Nanobody variants against a Pseudomonadota RNA-binding protein

The site on this RNA-binding protein from Pseudomonadota posed a problem of mixed chemistry. Built mostly from loops, it set aromatic rings beside acidic and basic side chains, so a binder had to cover nonpolar surface without stranding polar groups away from water.

Target sequence: MKRKFLALSIVAPSGQRIAQGMKTLEVRSWHPEQLPLKDLLLVENKNFLNHDADEEQGVAVALVDVESVHVWQRNEVEAACASYWAEGYFAWQLSNVRPIKNRVEVPAKRKIYLIEMDHA

Starting nanobody: QLQLVETGGGLVKPGGSLRLSCVVSGFTISIFNMAWVRQAPGKELEWVSDIYGETGYAYYADSVKGRFTISTDNAKNTLYLQMSSLKPEDTAVYYCARLDDSPDDPRYYWGQGTQVTVSS

Here is the predicted structure of the unmutated complex.
């Protein structure tokens, strides 16, 4: 049964780190306008998308909920599995992580976007 | 294909002003967090300032707060640093950097730098 999802692309391997419970904060220089987000589909892709219209094939790796957002703190680098800390980032608190075990190929796009996918 | 080119450095007396420019090609500056970092001779890299491309919010290191202003011209895909009340300790090579919208990826993108020398 196909369903519409809000989706967020994430460059490998960060999507798998979320699916495995290693990365508990998603960190972005922007944040959703409305919270909470329920059933956010994480789409893992290979390359950074450099322009607004860019897209490439990705793989659905998890459904998550985003409960809240706070200003990212220096002591949260490990929870975000981040490579560095800088001022100006927001931490998205992830919850209810539901890994997708079967390979499902879907487009990866910038920001939050709509997609249709078969999912139980 | 990504390129960041810094200009506007030079020799200036204490109390003087300079404006640094960074012309960017290969990506849209307004969708990334952009930064200025500097390196004085024999010293480690120092984060100076960054700006959210989408909101225009700017952040500054304490050492430059009130003296430096970061800005963008999105139509020209250009990042600026207006420096005033310059001090000898501001002497450094200044680099323009793209910070990714997620700090998961260790790849920083840097320009070649422009030398600022503050000397009486």
């Amino acid at each position: 049964m196909k369903r519409k999802f809000l989706a967020l692309s994430i460059v490998a391997p960060s999507g798998q780190r979320i699916a495995q419970g290693m990365k508990t904060l998603e960190v972005r220089s922007w944040h959703p306008e409305q919270l909470p987000l329920k059933d956010l589909l994480l789409v893992e892709n290979k390359n950074f998308l450099n322009h607004d219209a860019d897209e490439e094939q990705g793989v659905a790796v998890a459904l998550v909920d985003v409960e809240s957002v706070h200003v990212w703190q220096r002591n949260e680098v490990e929870a975000a599995c981040a490579s560095y800390w800088a001022e100006g980032y927001f931490a998205w608190q992830l919850s209810n992580v539901r890994p997708i075990k079967n390979r499902v190929e879907v487009p990866a796009k910038r920001k939050i976007y709509l997609i249709e996918m078969d999912h139980a | 294909q990504l390129q960041l080119v810094e200009t506007g450095g030079g020799l200036v007396k204490p109390g003087g002003s300079l404006r640094l420019s960074c012309v960017v090609s290969g990506f849209t500056i307004s969708i990334f967090n952009m930064a200025w970092v500097r390196q004085a001779p024999g010293k480690e890299l120092e984060w100076v300032s960054d700006i959210y491309g989408e909101t225009g919010y700017a952040y500054y290191a304490d050492s430059v707060k009130g003296r430096f202003t970061i800005s963008t011209d999105n139509a020209k895909n250009t990042l600026y640093l207006q420096m005033s009340s310059l001090k000898p300790e501001d002497t450094a090579v200044y680099y323009c950097a793209r910070l990714d919208d997620s700090p998961d990826d260790p790849r920083y993108y840097w320009g070649q730098g422009t030398q600022v020398t503050v000397s009486s």

All structures and binding effects described here were computed, and experiments would be needed to confirm them. Residues were numbered sequentially along each chain, not by an antibody scheme, and belong to the binder unless marked as the target's. Each mutant was made from and compared with the working design, the best so far.

1. P103V replaced a CDR3 proline that lay against target V27, W72, A82, Y84 and Y89 and shared a backbone hydrogen bond with target S83. The mutant scored below the starting design. It could not be placed reliably on the target, so no contacts were available to explain the loss.

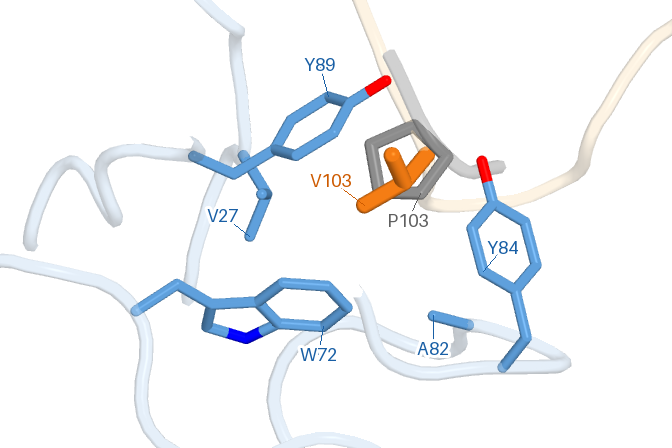
P103V among target V27, W72, A82, Y84 and Y89, with the old side chain gray, the new one orange and target residues blue. In every panel, a dashed line is a polar contact in that particular model; the description keeps to bonds found in a majority of the models.

2. I31D put an acid in place of a CDR1 isoleucine that touched target H51. The replacement was predicted to be harmful. No dependable binding geometry emerged, perhaps because a charged group was costly to bury there.

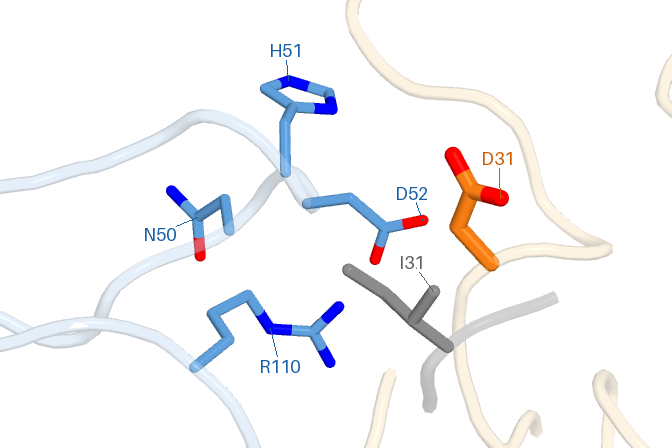
I31D beside target N50, H51, D52 and R110.

3. N33T/D100P changed a CDR1 asparagine that grazed target S29 and Y89, and a CDR3 aspartate that touched target F48 and hydrogen-bonded through its backbone to target Y89. The pair scored far above the start and became the working design. The nanobody shifted: T33 hydrogen-bonded to the backbone and side chain of target S29, which the P100 backbone also engaged. CDR1 gained contacts with target D52 and R110, while Y52 left target S29 and G88. Better pairing around target S29 probably helped, though neither replacement was tested alone.

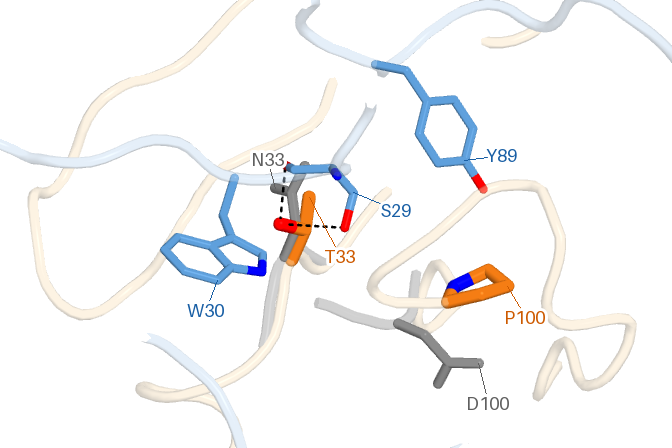
N33T/D100P near target S29, W30 and Y89, with the old binder laid onto the new pose.

4. P106F enlarged a CDR3 residue that only brushed target F48. It was expected to reduce affinity sharply. F106 reached target S83, but the binder moved, breaking the bonds from T28 to target D52 and from T33 to the target S29 backbone. New contacts with target N50 and H51 apparently did not compensate.

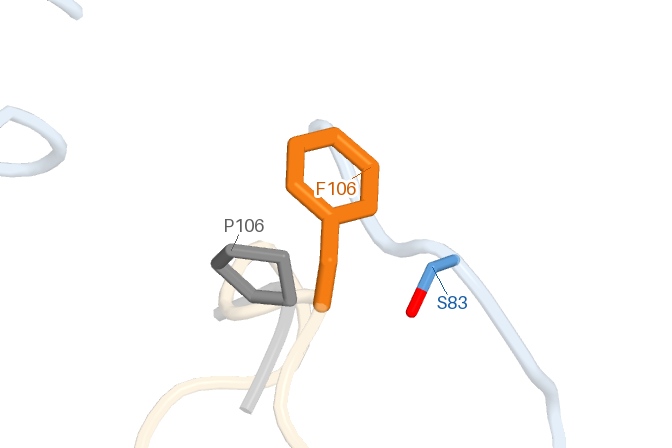
P106F near target S83, with the old binder laid onto the new pose.

5. I31D/D101R altered two neighbors of target R110. I31 bonded to it through the backbone and rested on target D52. D101, in CDR3, formed a salt bridge with it, touched target W30 and paired backbones with target S29. The mutant scored far below the working design and had no trustworthy pose. Repulsion between R101 and target R110 was a plausible cause, but I31D had already scored poorly alone and may have contributed.

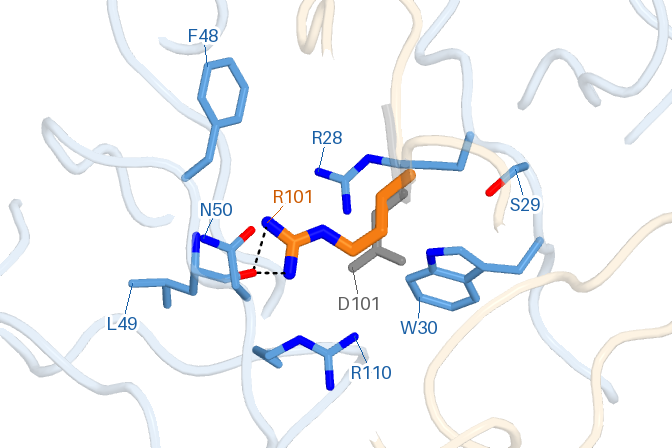
D101R with surrounding target residues, including S29, W30 and R110.

6. Y52F/Y57F removed two CDR2 hydroxyls. Y52 had leaned on target W30 and hydrogen-bonded to target K111, and Y57 had touched target H31. The pair was predicted to be harmless but brought no gain, and was not kept. Both rings held their packing partners and F57 also reached target E33, suggesting that the rings mattered more than the lost hydrogen bond.

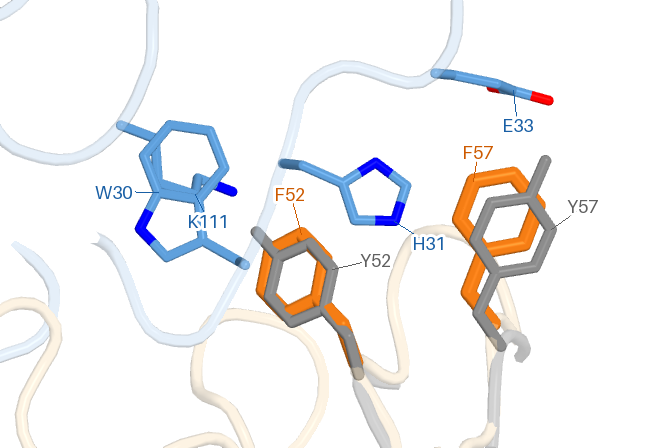
Y52F/Y57F beside target W30, H31, E33 and K111.

7. F32H placed a polar ring in CDR1, where phenylalanine contacted target N50, H51 and R110. The mutant scored about level with the working design, which stayed unchanged. H32 hydrogen-bonded to target D52 and R110, seemingly an even trade for the packing it gave up.

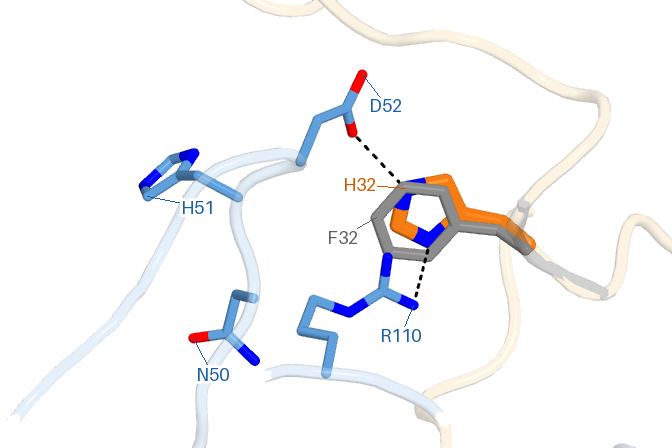
F32H among target N50, H51, D52 and R110.

8. R107G removed a CDR3 side chain that only skimmed target F48 and N50. Little change in affinity was expected, and the replacement was not adopted. G107 remained at the fringe of target N50, and Y108 lost its hydrogen bond to target Y89. The arginine appeared to contribute little.

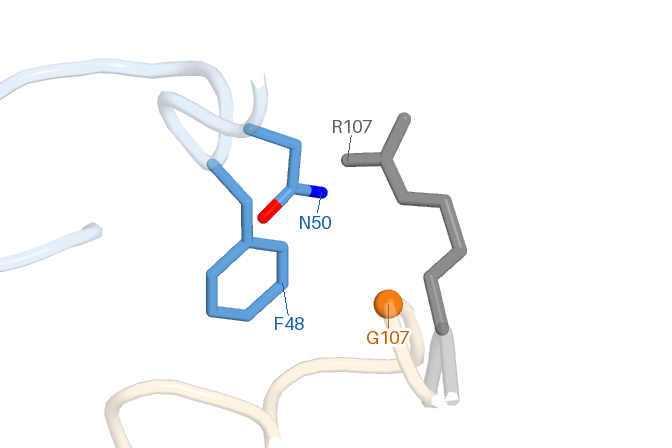
R107G near target F48 and N50.

9. D105K reversed the charge of a CDR3 residue lying against target F48. This was predicted to be very harmful. Lysine kept that contact, while the bond from Y108 to target Y89 gave way to other CDR3 contacts with target Y84 and Y89. These exchanges did not explain so large a loss.

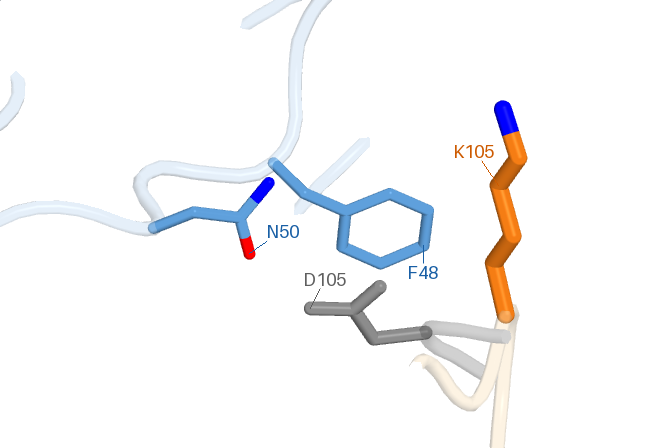
D105K beside target F48 and N50.

10. T28N/F32Q changed two CDR1 residues: T28, which hydrogen-bonded to target D52 through both backbone and side chain, and F32, which rested against target N50, H51 and R110. The mutant scored below the working design. N28 scarcely reached target D52, and Q32 exchanged ring packing for a bond to the target N50 backbone. Either loss could have been responsible.

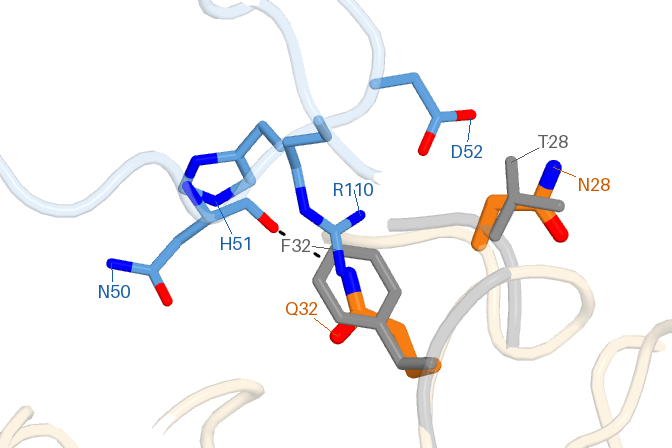
T28N/F32Q near target N50, H51, D52 and R110.

11. P103V was made again, now alongside N33T/D100P, where the proline sat among target V27, W72, Y84 and Y89. Here it was expected to enhance affinity, and it was carried forward. Valine kept those contacts and added a backbone hydrogen bond with target V27, plausibly through the amide hydrogen that proline lacks. Several contacts elsewhere also changed. Given the opposite result in mutant 1, the benefit probably depended on the shifted pose.

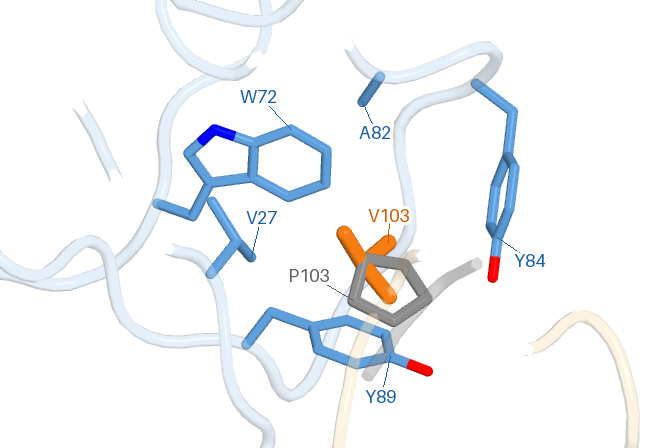
P103V among target V27, W72, A82, Y84 and Y89.

12. D101E lengthened the acid that touched target W30, paired backbones with target S29 and formed a salt bridge with target R110. The mutant scored far below the working design. Glutamate kept these contacts and added a bridge to target K111, but T28 lost its bonds to target D52, and R98 its bond to the target N50 backbone. The extra length may have disturbed the surrounding fit.

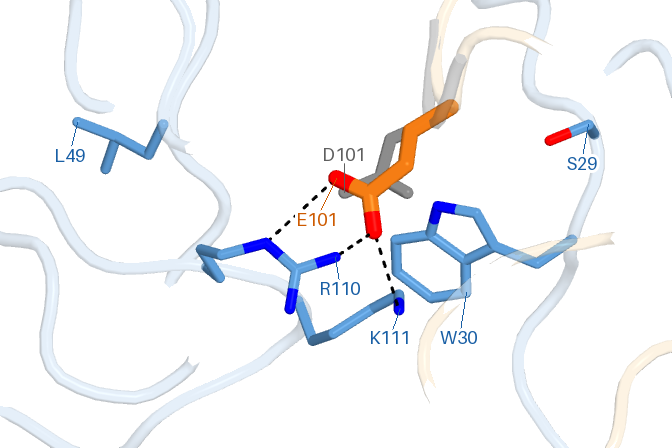
D101E beside target S29, W30, L49, R110 and K111.

13. F32Y added a hydroxyl to the CDR1 ring, which now lay against target R110. The replacement was predicted to be helpful and joined the working design. Tyrosine kept that packing while hydrogen-bonding to the target D52 side chain and the backbones of target N50 and D52. It likely gained by supplying both kinds of contact, whereas histidine and glutamine had traded one for the other.

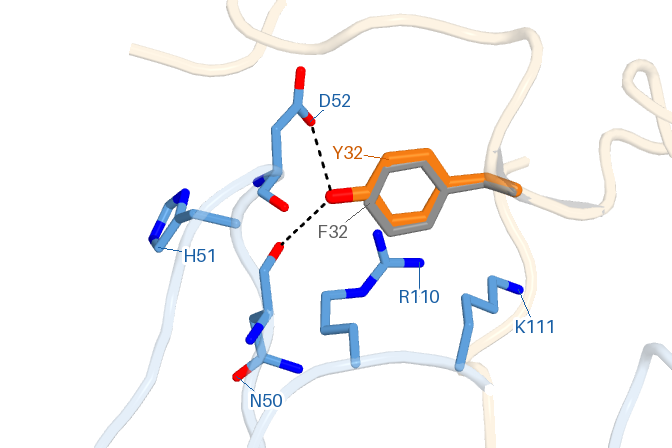
F32Y among target N50, H51, D52, R110 and K111.

14. P100G replaced the CDR3 proline whose backbone bonded to target S29. A large reduction in affinity was expected. Glycine preserved the bond, and T33 even regained one to target S29, so the contacts did not account for the result. Proline may have held the loop in its binding shape, which flexible glycine would do poorly.

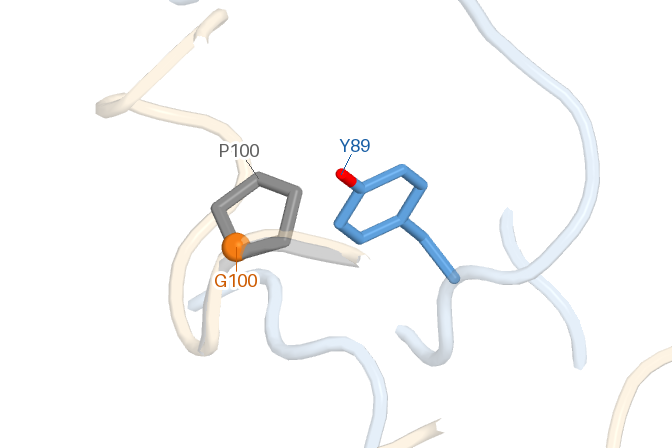
P100G near target Y89.

15. D105K was repeated in a design where the aspartate both touched target F48 and hydrogen-bonded to target N50. Once more it scored far below the working design. Lysine kept only the packing, and the I31 backbone lost its bond to target R110. The two results suggested that a long, positive side chain suited this position badly, since the bond to target N50 could not explain both.

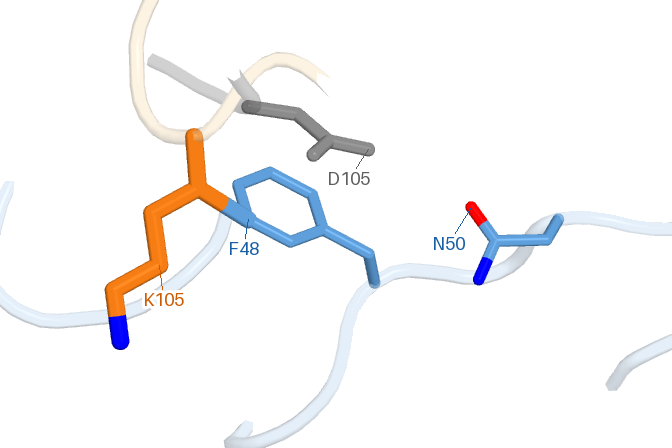
D105K next to target F48 and N50.

16. D101E was repeated with Y32 present, where aspartate already bridged target R110 and K111 and contacted target S29 and W30. It was predicted to be harmful. Glutamate retained both salt bridges and the backbone pairing, but leaned on target K111 instead of target W30. As in mutant 12, matching the charge seemed insufficient without the shorter reach.

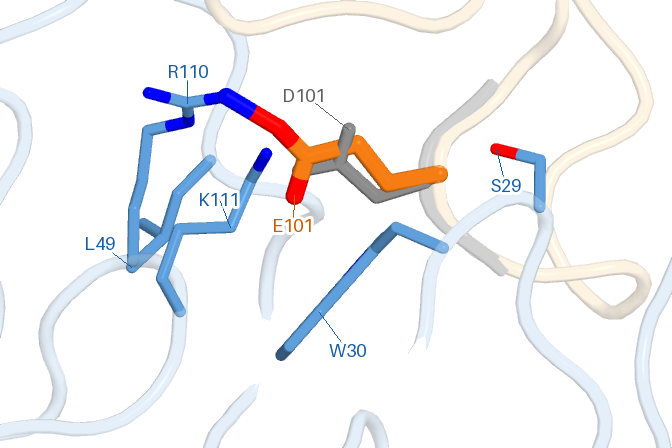
D101E near target S29, W30, L49, R110 and K111.

17. Y57R put a positive charge in CDR2, where tyrosine rested on target H31. The mutant scored about the same as the working design and was not kept. Arginine packed against and hydrogen-bonded to target H31 and formed a salt bridge with target E33. The cost of ordering and desolvating it may have cancelled these gains.

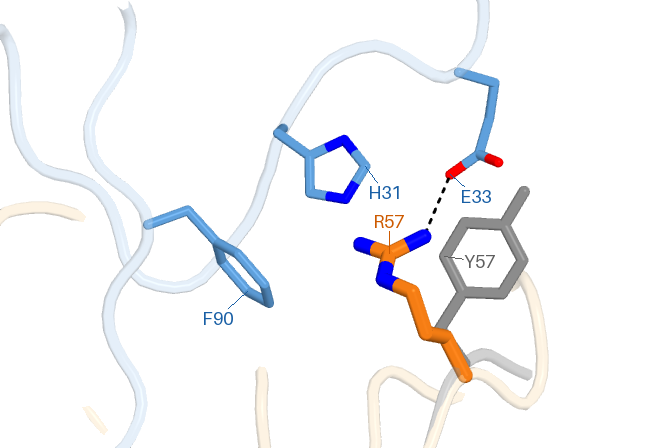
Y57R beside target H31, E33 and F90.

The best design overall was mutant 13, which carried F32Y/N33T/D100P/P103V. It scored far above the start, and its interface was modelled with confidence.

Final sequence: QLQLVETGGGLVKPGGSLRLSCVVSGFTISIYTMAWVRQAPGKELEWVSDIYGETGYAYYADSVKGRFTISTDNAKNTLYLQMSSLKPEDTAVYYCARLPDSVDDPRYYWGQGTQVTVSS

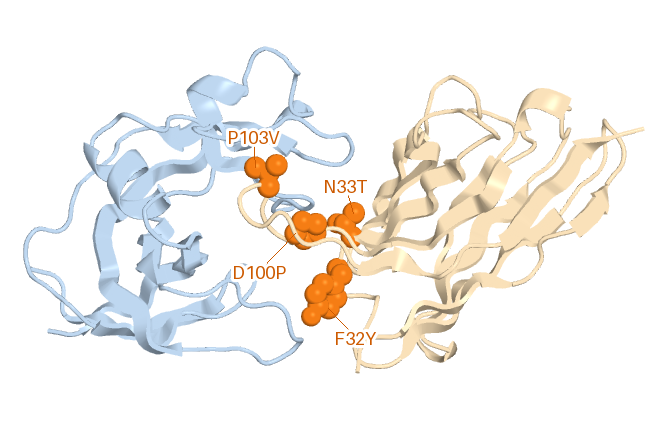
The whole final complex, with the target pale blue, the binder pale orange and side chains that differ from the start as orange spheres.

The predictions favored a CDR3 that paired with the target backbone at V27 and S29. That meant a rigid proline at 100, a short acid at 101 facing target R110 and K111, and, once T33 and P100 were present, a valine at 103 against target V27, W72, Y84 and Y89. In CDR1 they favored tyrosine at 32, combining packing with hydrogen bonds. Threonines at 28 and 33 engaged target D52 and S29, although neither position was tested alone. Positions 52, 57 and 107 tolerated the replacements tried. The changes to avoid, by these predictions, were aspartate at 31, glycine at 100, a longer or probably a positive residue at 101, lysine at 105 and phenylalanine at 106.